The target was an acyltransferase from the Bacteroidota/Chlorobiota group, possibly a single domain of the protein, with this sequence: MGDNTTVGYHTYLFASDSITIGANCLIAPFVYLVDSDHSIARDELINRQPNQTSPIVIGNDVWIGTGAKILKGVTIGDGAVVAAGALVKDDVAPYTIVGGIPAKKISERT

The starting design was a 63-residue minibinder: MKGHIRFPANSRTYDVIGTVNDDGSVTVVVEDDDGREERTYPAADDPEETMHRVQTEAVRERQ

Modelled complex:
Amino acid sequence: MGDNTTVGYHTYLFASDSITIGANCLIAPFVYLVDSDHSIARDELINRQPNQTSPIVIGNDVWIGTGAKILKGVTIGDGAVVAAGALVKDDVAPYTIVGGIPAKKISERT
Amino acid sequence: MKGHIRFPANSRTYDVIGTVNDDGSVTVVVEDDDGREERTYPAADDPEETMHRVQTEAVRERQ
């Protein structure tokens, strides 16, 4: 585990390529980090199309609330907070608080 | 398939590396500055699910 980072019960780190998590993070229970999805071109069955991966990077001093989902290719900047239940599909700037489905900026740490 | 979970922080950097082998078995390696531990799990119906589950378990064992 990175220095003082905790990963909550029933949280899953679905790394098909890479998930990187910095120090001093609080990752609550029931969080999903998933760095892949299926291709969905209409001319082939989805289950015959390859997975697409893009790394997830979590910075230092990040709090990810219970029930949040972090999708492929997302970078969460140092000091960011992800509210409970948020679906994060885009990068989160440092010290920014995001929430909702899809996650959007709510506020900043000051 | 080879998934990496990395904790690159400071004094206790470690990696959890899951590999789905050609025969459907899954190998999980935990590496840190002090050494390397490896486990291999027998082939199962859904090797990708196995890899993701055992990667996460390895992270929790080190908490």
């Amino acid at each position: 585990m990175g220095d003082n980072t905790t990963v909550g019960y029933h949280t899953y780190l679905f790394a098909s390529d890479s998930i990187t998590i910095g120090a001093n993070c609080l990752i609550a229970p029931f969080v999903y980090l998933v760095d892949s999805d299926h291709s969905i071109a209409r001319d082939e069955l989805i289950n015959r199309q390859p997975n697409q991966t893009s790394p997830i990077v979590i910075g230092n001093d990040v709090w990810i609330g219970t029930g949040a989902k972090i999708l492929k290719g997302v970078t969460i900047g140092d000091g960011a907070v992800v509210a409970a239940g948020a679906l994060v599909k885009d990068d989160v700037a440092p010290y920014t608080i995001v929430g909702g489905i899809p996650a959007k900026k709510i506020s900043e740490r000051t | 398939m080879k998934g990496h979970i990395r904790f690159p922080a400071n004094s206790r950097t470690y990696d959890v590396i899951g590999t789905v082998n050609d025969d459907g078995s899954v190998t999980v390696v935990v590496e840190d500055d002090d050494g390397r531990e490896e486990r291999t799990y027998p082939a199962a119906d859904d090797p990708e699910e196995t890899m993701h589950r055992v990667q996460t378990e390895a992270v929790r064992e080190r908490q």

The site comprised the target's first 23 or so residues, together with nearby N51. The binder's first strand lay alongside a target strand, with binder H4 and R6 making backbone hydrogen bonds to target D17, I19 and I21. The binder's helix supplied a second surface, where H52, T56, V59, R60 and Q63 met the target between V7 and S16. All structures and outcomes here were computed, with each effect judged from a model's rating of the predicted interface rather than from an experiment. Each design was built on and compared with the best so far, called the incumbent.

## Design 1: N10F

Binder N10, in the loop after the first strand, had no consistent contact with the target. Replacing it with phenylalanine left predicted binding about the same. The ring only grazed target D3, A23 and N24, and probably found too little nonpolar surface to bury. The starting design remained the incumbent.

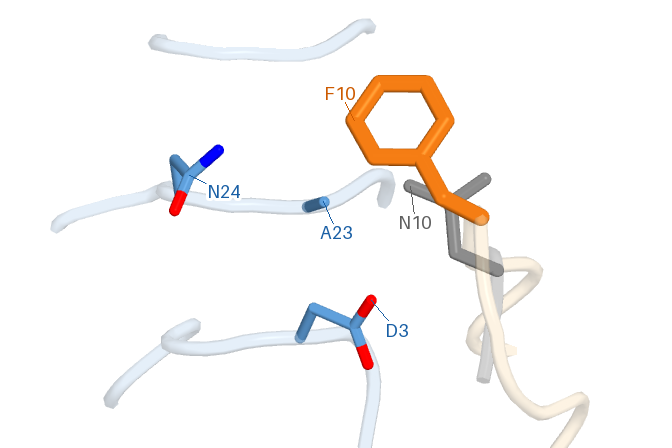
Binder mutation N10F near target D3, A23 and N24, with the old side chain in gray, the new one in orange and target residues in blue. In every panel, a dashed line is a polar contact in that particular model; the text goes by what most predictions agree on, which may be fewer bonds.

## Design 2: G3R

Binder G3, in the first strand, lay in slight contact with target A15, S16 and D17. With arginine there, predicted binding was weaker, and the mutation was dropped. The variant could not be placed on the target with confidence. An acidic neighbor such as D17 might seem to invite arginine, but a long side chain may not have fitted where glycine had needed no room.

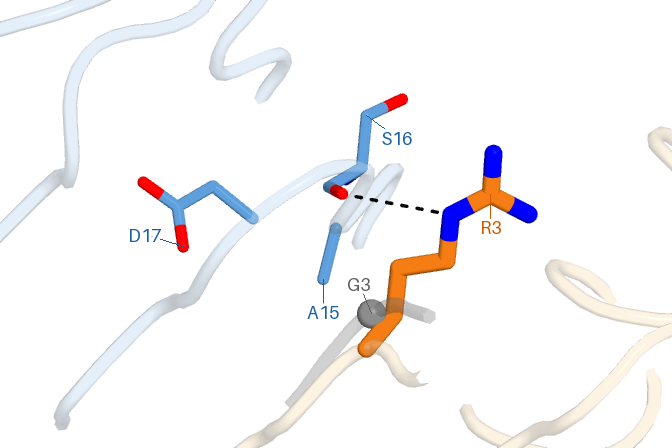
Binder mutation G3R with target A15, S16 and D17.

## Design 3: R6M

In the same strand, binder R6 paired its backbone with target I19 and I21, hydrogen-bonded to S18 and rested against T20. Methionine weakened predicted binding and was not kept. No reliable pose emerged, so the cause was uncertain. Methionine is long and flexible like arginine, but lacks its charged, hydrogen-bonding tip, which may have suited the hydroxyl-bearing surface of S18 and T20.

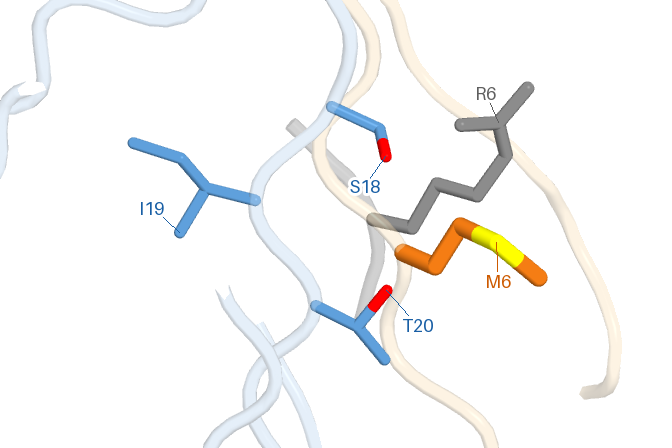
Binder mutation R6M with target S18, I19 and T20.

## Design 4: H4S

Binder H4 held the strand to target D17 and I19 through backbone hydrogen bonds. Shrinking it to serine made no real difference to predicted binding. S4 preserved the pairing and added a hydrogen bond to the backbone of D17, while binder V59 lost its contact with target V7. The histidine ring thus seemed dispensable as long as the backbone stayed paired. The incumbent was unchanged.

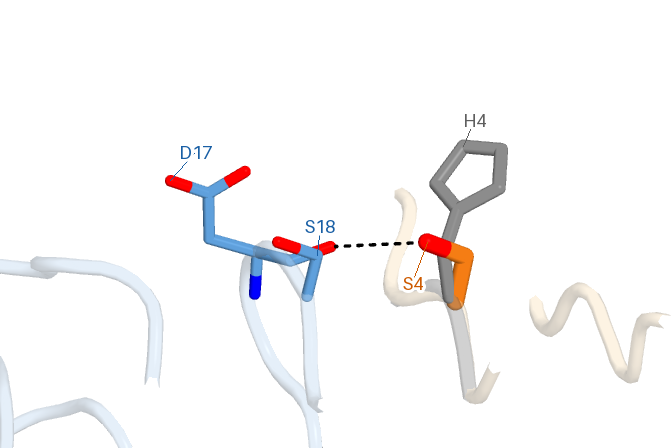
Binder mutation H4S with target D17 and S18.

## Design 5: F7I

Binder F7, further along the first strand, lay against target M1, G2 and I21. Isoleucine gave stronger predicted binding, and this design became the incumbent.

I7 retained the contact with I21 and exchanged M1 and G2 for target T5. Its neighbors adjusted too: binder P8 moved from target T20 to G22 and A23, and binder H4 settled against target S18, although binder V59 lost target V7. Isoleucine is more compact than phenylalanine, and its branching at the beta carbon favors strands, so it probably let this segment sit more snugly.

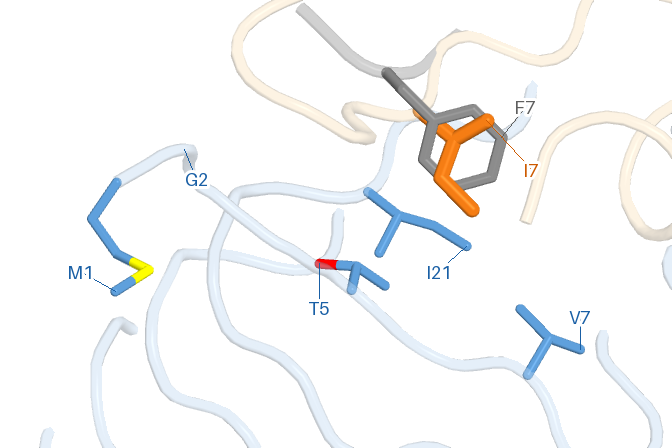
Binder mutation F7I with target M1, G2, T5, V7 and I21.

## Design 6: A9S

In the new incumbent, binder A9, at the end of the first strand, only brushed target N4. Predicted binding was weaker with serine, so alanine stayed. S9 made the same faint contact, which left the loss unexplained. Possibly the hydroxyl gave up some contact with water without gaining a partner on the target.

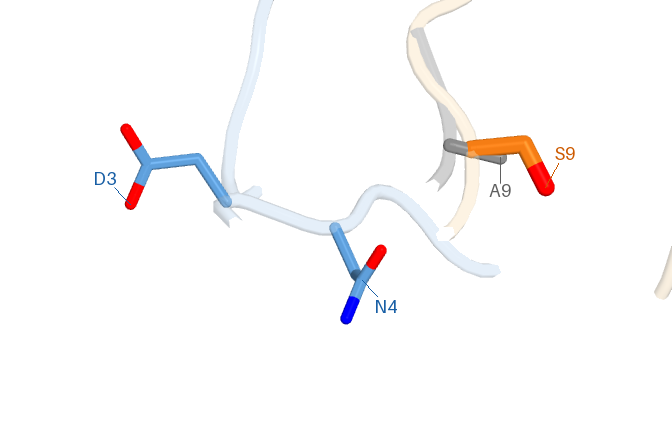
Binder mutation A9S with target D3 and N4.

## Design 7: E48A

Binder E48, on the helix, formed a hydrogen bond with target N51. Cutting it back to alanine made predicted binding much weaker, and the incumbent stood. The model found no convincing pose for the variant. Alanine removed both the hydrogen-bonding group and the negative charge, and this design alone could not show which mattered.

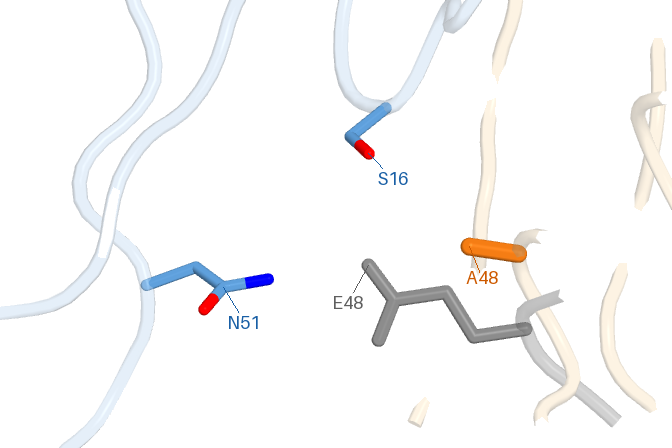
Binder mutation E48A, laid onto the incumbent's pose, with target S16 and N51.

## Design 8: Q55M

Binder Q55, also on the helix, was in marginal contact with target L13 and A15. Methionine strengthened predicted binding, and the incumbent now carried F7I/Q55M. M55 did no more than skim A15, so the contacts did not account for the gain. A nonpolar side chain that favors helices may simply have suited the edge of this hydrophobic patch better than an amide.

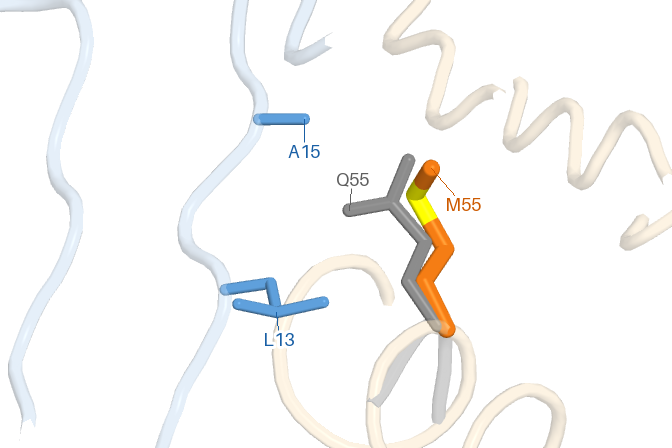
Binder mutation Q55M with target L13 and A15.

## Design 9: I7F

This mutation restored the original phenylalanine, now alongside M55, in place of the binder I7 that lay against target T5 and I21. Predicted binding became weaker, and isoleucine was retained.

F7 reached I21 but not T5. Binder P8 slid from target G22 and A23 back to T20, and binder N10 lost a backbone hydrogen bond to target N4 that had been present in the incumbent. The return of P8 to its old place supported the idea that residue 7 controlled how this end of the strand was seated.

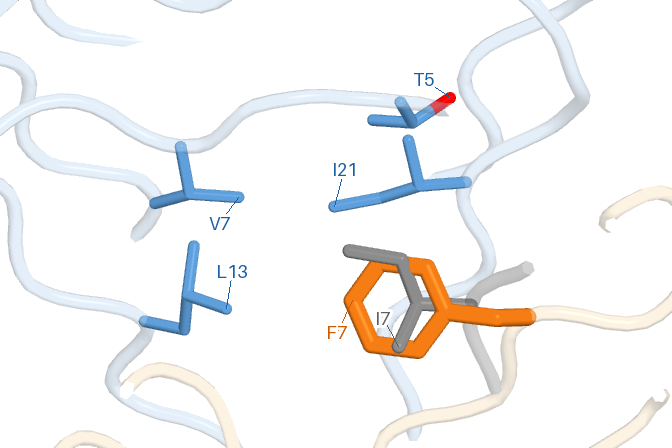
Binder mutation I7F with target T5, V7, L13 and I21.

## Design 10: H4F

Besides pairing with target D17 and I19, binder H4 now leaned on target S18. The change to phenylalanine left predicted binding far weaker and was rejected. With no trustworthy pose, the new contacts were unknown. Since small, polar serine had been tolerated, a larger and wholly nonpolar ring was probably a poor match for the polar surroundings of D17 and S18.

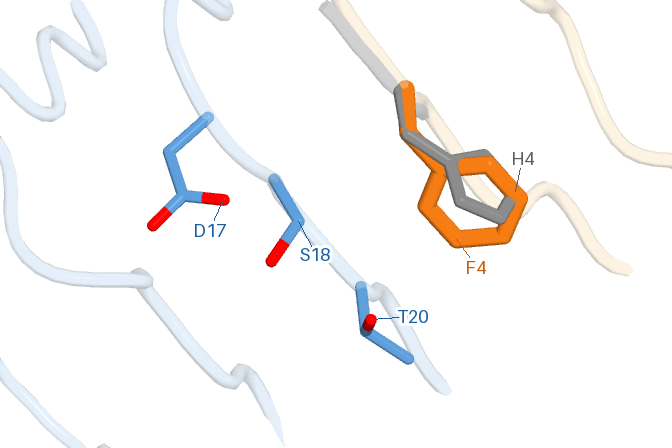
Binder mutation H4F, laid onto the incumbent's pose, with target D17, S18 and T20.

## Design 11: K2Q

Binder K2, at the start of the first strand, had only glancing contact with target S16 and D17. Predicted binding was essentially unchanged with glutamine, and the incumbent was kept. Q2 touched the same residues just as lightly, suggesting that the lysine's charge had gained little from the nearby aspartate.

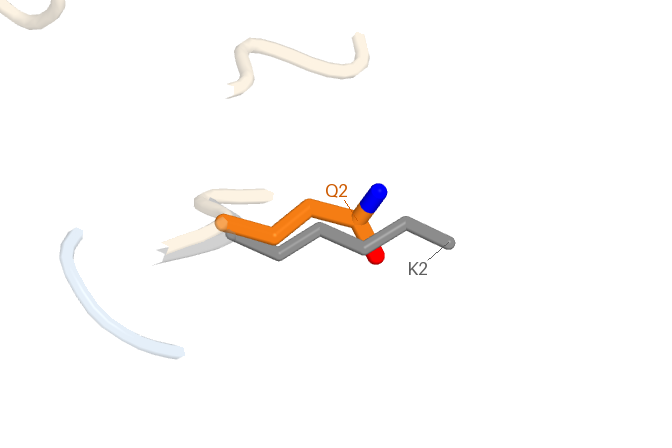
Binder mutation K2Q, with no target residue close enough to be drawn.

## Design 12: A9V

Binder A9, still in light contact with target N4, was next replaced by valine. Predicted binding was stronger, making F7I/A9V/Q55M the incumbent.

V9 itself only grazed target N4 and T5, but its neighbor, binder P8, gained a backbone hydrogen bond with T5. On the helix, binder V59 lost its contact with target L13, and binder Q63 lost a hydrogen bond to the backbone of T5. Valine favors an extended backbone and may have lined up the end of the strand for the new pairing. Together with the serine result, this pointed to a preference for a nonpolar, strand-forming residue here.

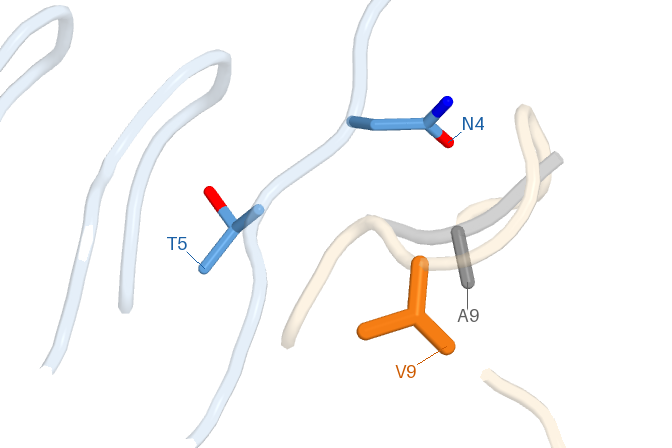
Binder mutation A9V with target N4 and T5.

## Design 13: E48D

By this stage binder E48 was only just in contact with target N51. Shortening it to aspartate had little effect on predicted binding, and glutamate stayed. D48 had no persistent target contact, while binder M1 came to rest on target S16. Reaching N51 was evidently unnecessary in this background. Given the large loss with alanine, the charge or polarity shared by both acids may have mattered more than that hydrogen bond.

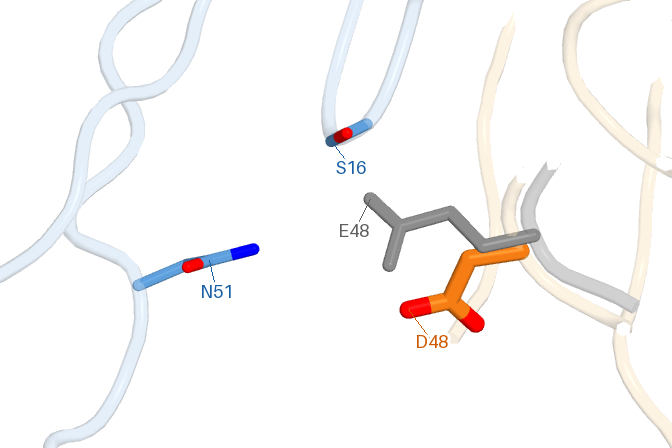
Binder mutation E48D with target S16 and N51.

## Design 14: K2E

This mutation reversed the charge of binder K2, which still lay at the fringe of target S16 and D17. Predicted binding held about level, so the incumbent did not change. E2 remained just as peripheral, and binder H52 picked up a hydrogen bond to the backbone of target A15. With positive, neutral and negative residues all performing alike, this side chain probably faced mostly solvent.

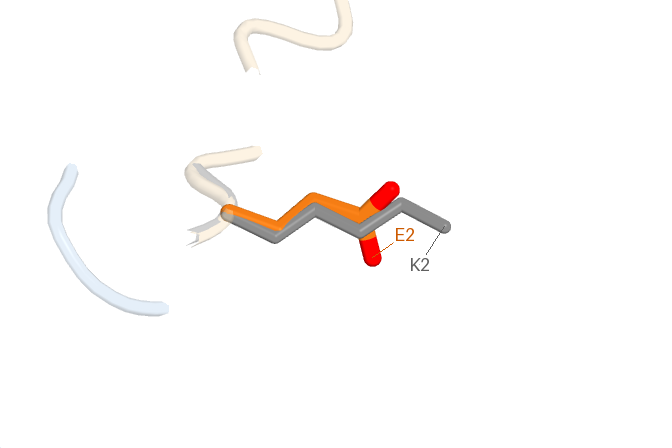
Binder mutation K2E, with no target residue close enough to be drawn.

## Design 15: R6F

Binder R6 was paired with the backbone of target I19 and I21 and lay against T20. Phenylalanine produced much weaker predicted binding and was discarded. F6 kept both the pairing and the contact with T20, so the contacts offered no explanation. Both nonpolar replacements for R6 had now lost ground, suggesting that its charge or polarity was useful.

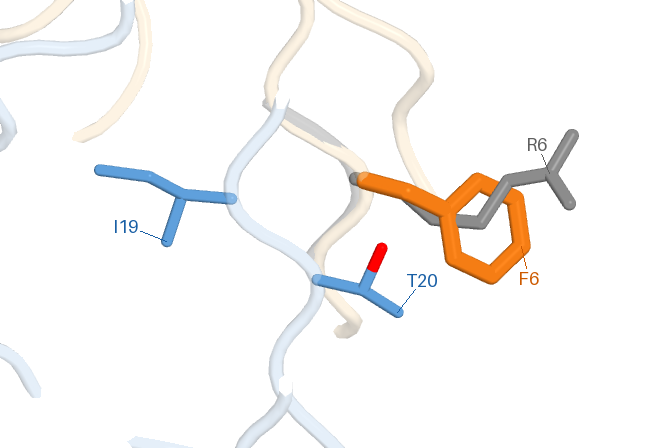
Binder mutation R6F with target I19 and T20.

## Design 16: T56W

On the helix, binder T56 sat against target Y12 and hydrogen-bonded to the backbone of target L13. With tryptophan in its place, predicted binding was weaker, and threonine was kept.

W56 spread across target V7, T11, Y12 and L13 and hydrogen-bonded to the backbone of T11, while binder E48 regained its bond to target N51. However, the hydrogen bond to L13 disappeared, as did the one from binder R60 to the backbone of T11. The bulky ring seemed to have displaced well-placed polar contacts that its wider coverage could not make up for.

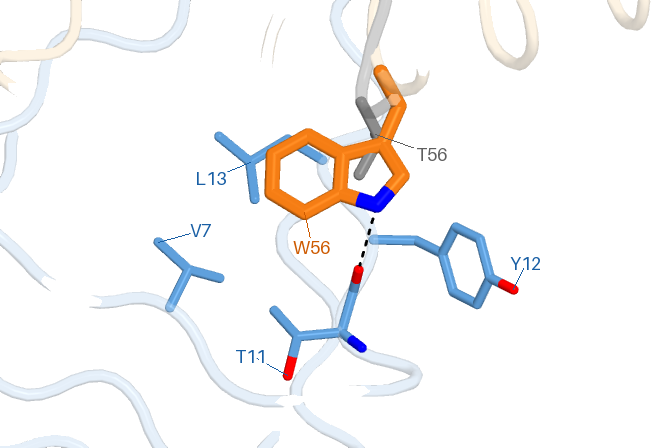
Binder mutation T56W with target V7, T11, Y12 and L13.

## Design 17: I7F

Phenylalanine was tried again at binder position 7, this time with V9 present, replacing the isoleucine that contacted target T5 and I21. The result was weaker predicted binding, and the incumbent stayed.

F7 made only slight contact with I21, and binder P8 lost its backbone hydrogen bond with T5. New contacts formed between binder N10 and the backbone of target D3, binder V59 and target L13, and binder Q63 and target T6, but they did not compensate. The ring again appeared to unsettle the end of the strand.

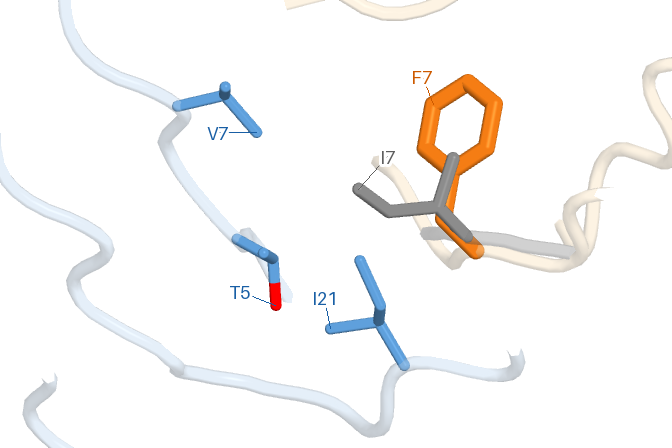
Binder mutation I7F with target T5, V7 and I21.

## What the target wanted from a binder

The best design overall was F7I/A9V/Q55M, with a confidently modelled interface and far stronger predicted binding than the start. Its sequence was: MKGHIRIPVNSRTYDVIGTVNDDGSVTVVVEDDDGREERTYPAADDPEETMHRVMTEAVRERQ

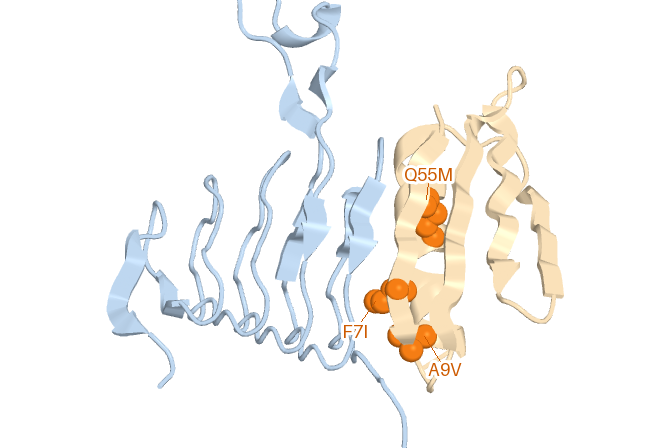
The whole final complex, with the target in pale blue, the binder in pale orange and the side chains that differ from the start as orange spheres.

The predictions favored a binder strand that paired with the target's backbone, through H4 and R6 to target D17, I19 and I21, and through P8 to target T5. Binder I5 covered target L13 and A15. Position 7 did best with a compact, branched hydrophobic residue between target T5 and I21, and position 9 with valine. Polar residues were preferred opposite target S18 and T20: histidine or serine at position 4, and arginine at position 6.

On the binder's helix, the predictions favored an acid at position 48, methionine at 55 and the small, hydrogen-bonding threonine at 56. Binder H52 met target F14, A15 and S16, while R60 and Q63 bonded to the backbone of the target loop at V7, G8 and T11. These residues, like I5 and P8, were never varied, so their side-chain needs remained untested. Binder positions 2 and 10 were indifferent to the changes tried.

The substitutions to avoid, by these predictions, were phenylalanine at binder positions 4, 6 and 7, tryptophan at 56, arginine at 3, methionine at 6, serine at 9 and alanine at 48. Large rings never improved predicted binding, whereas modest nonpolar side chains in the right places did.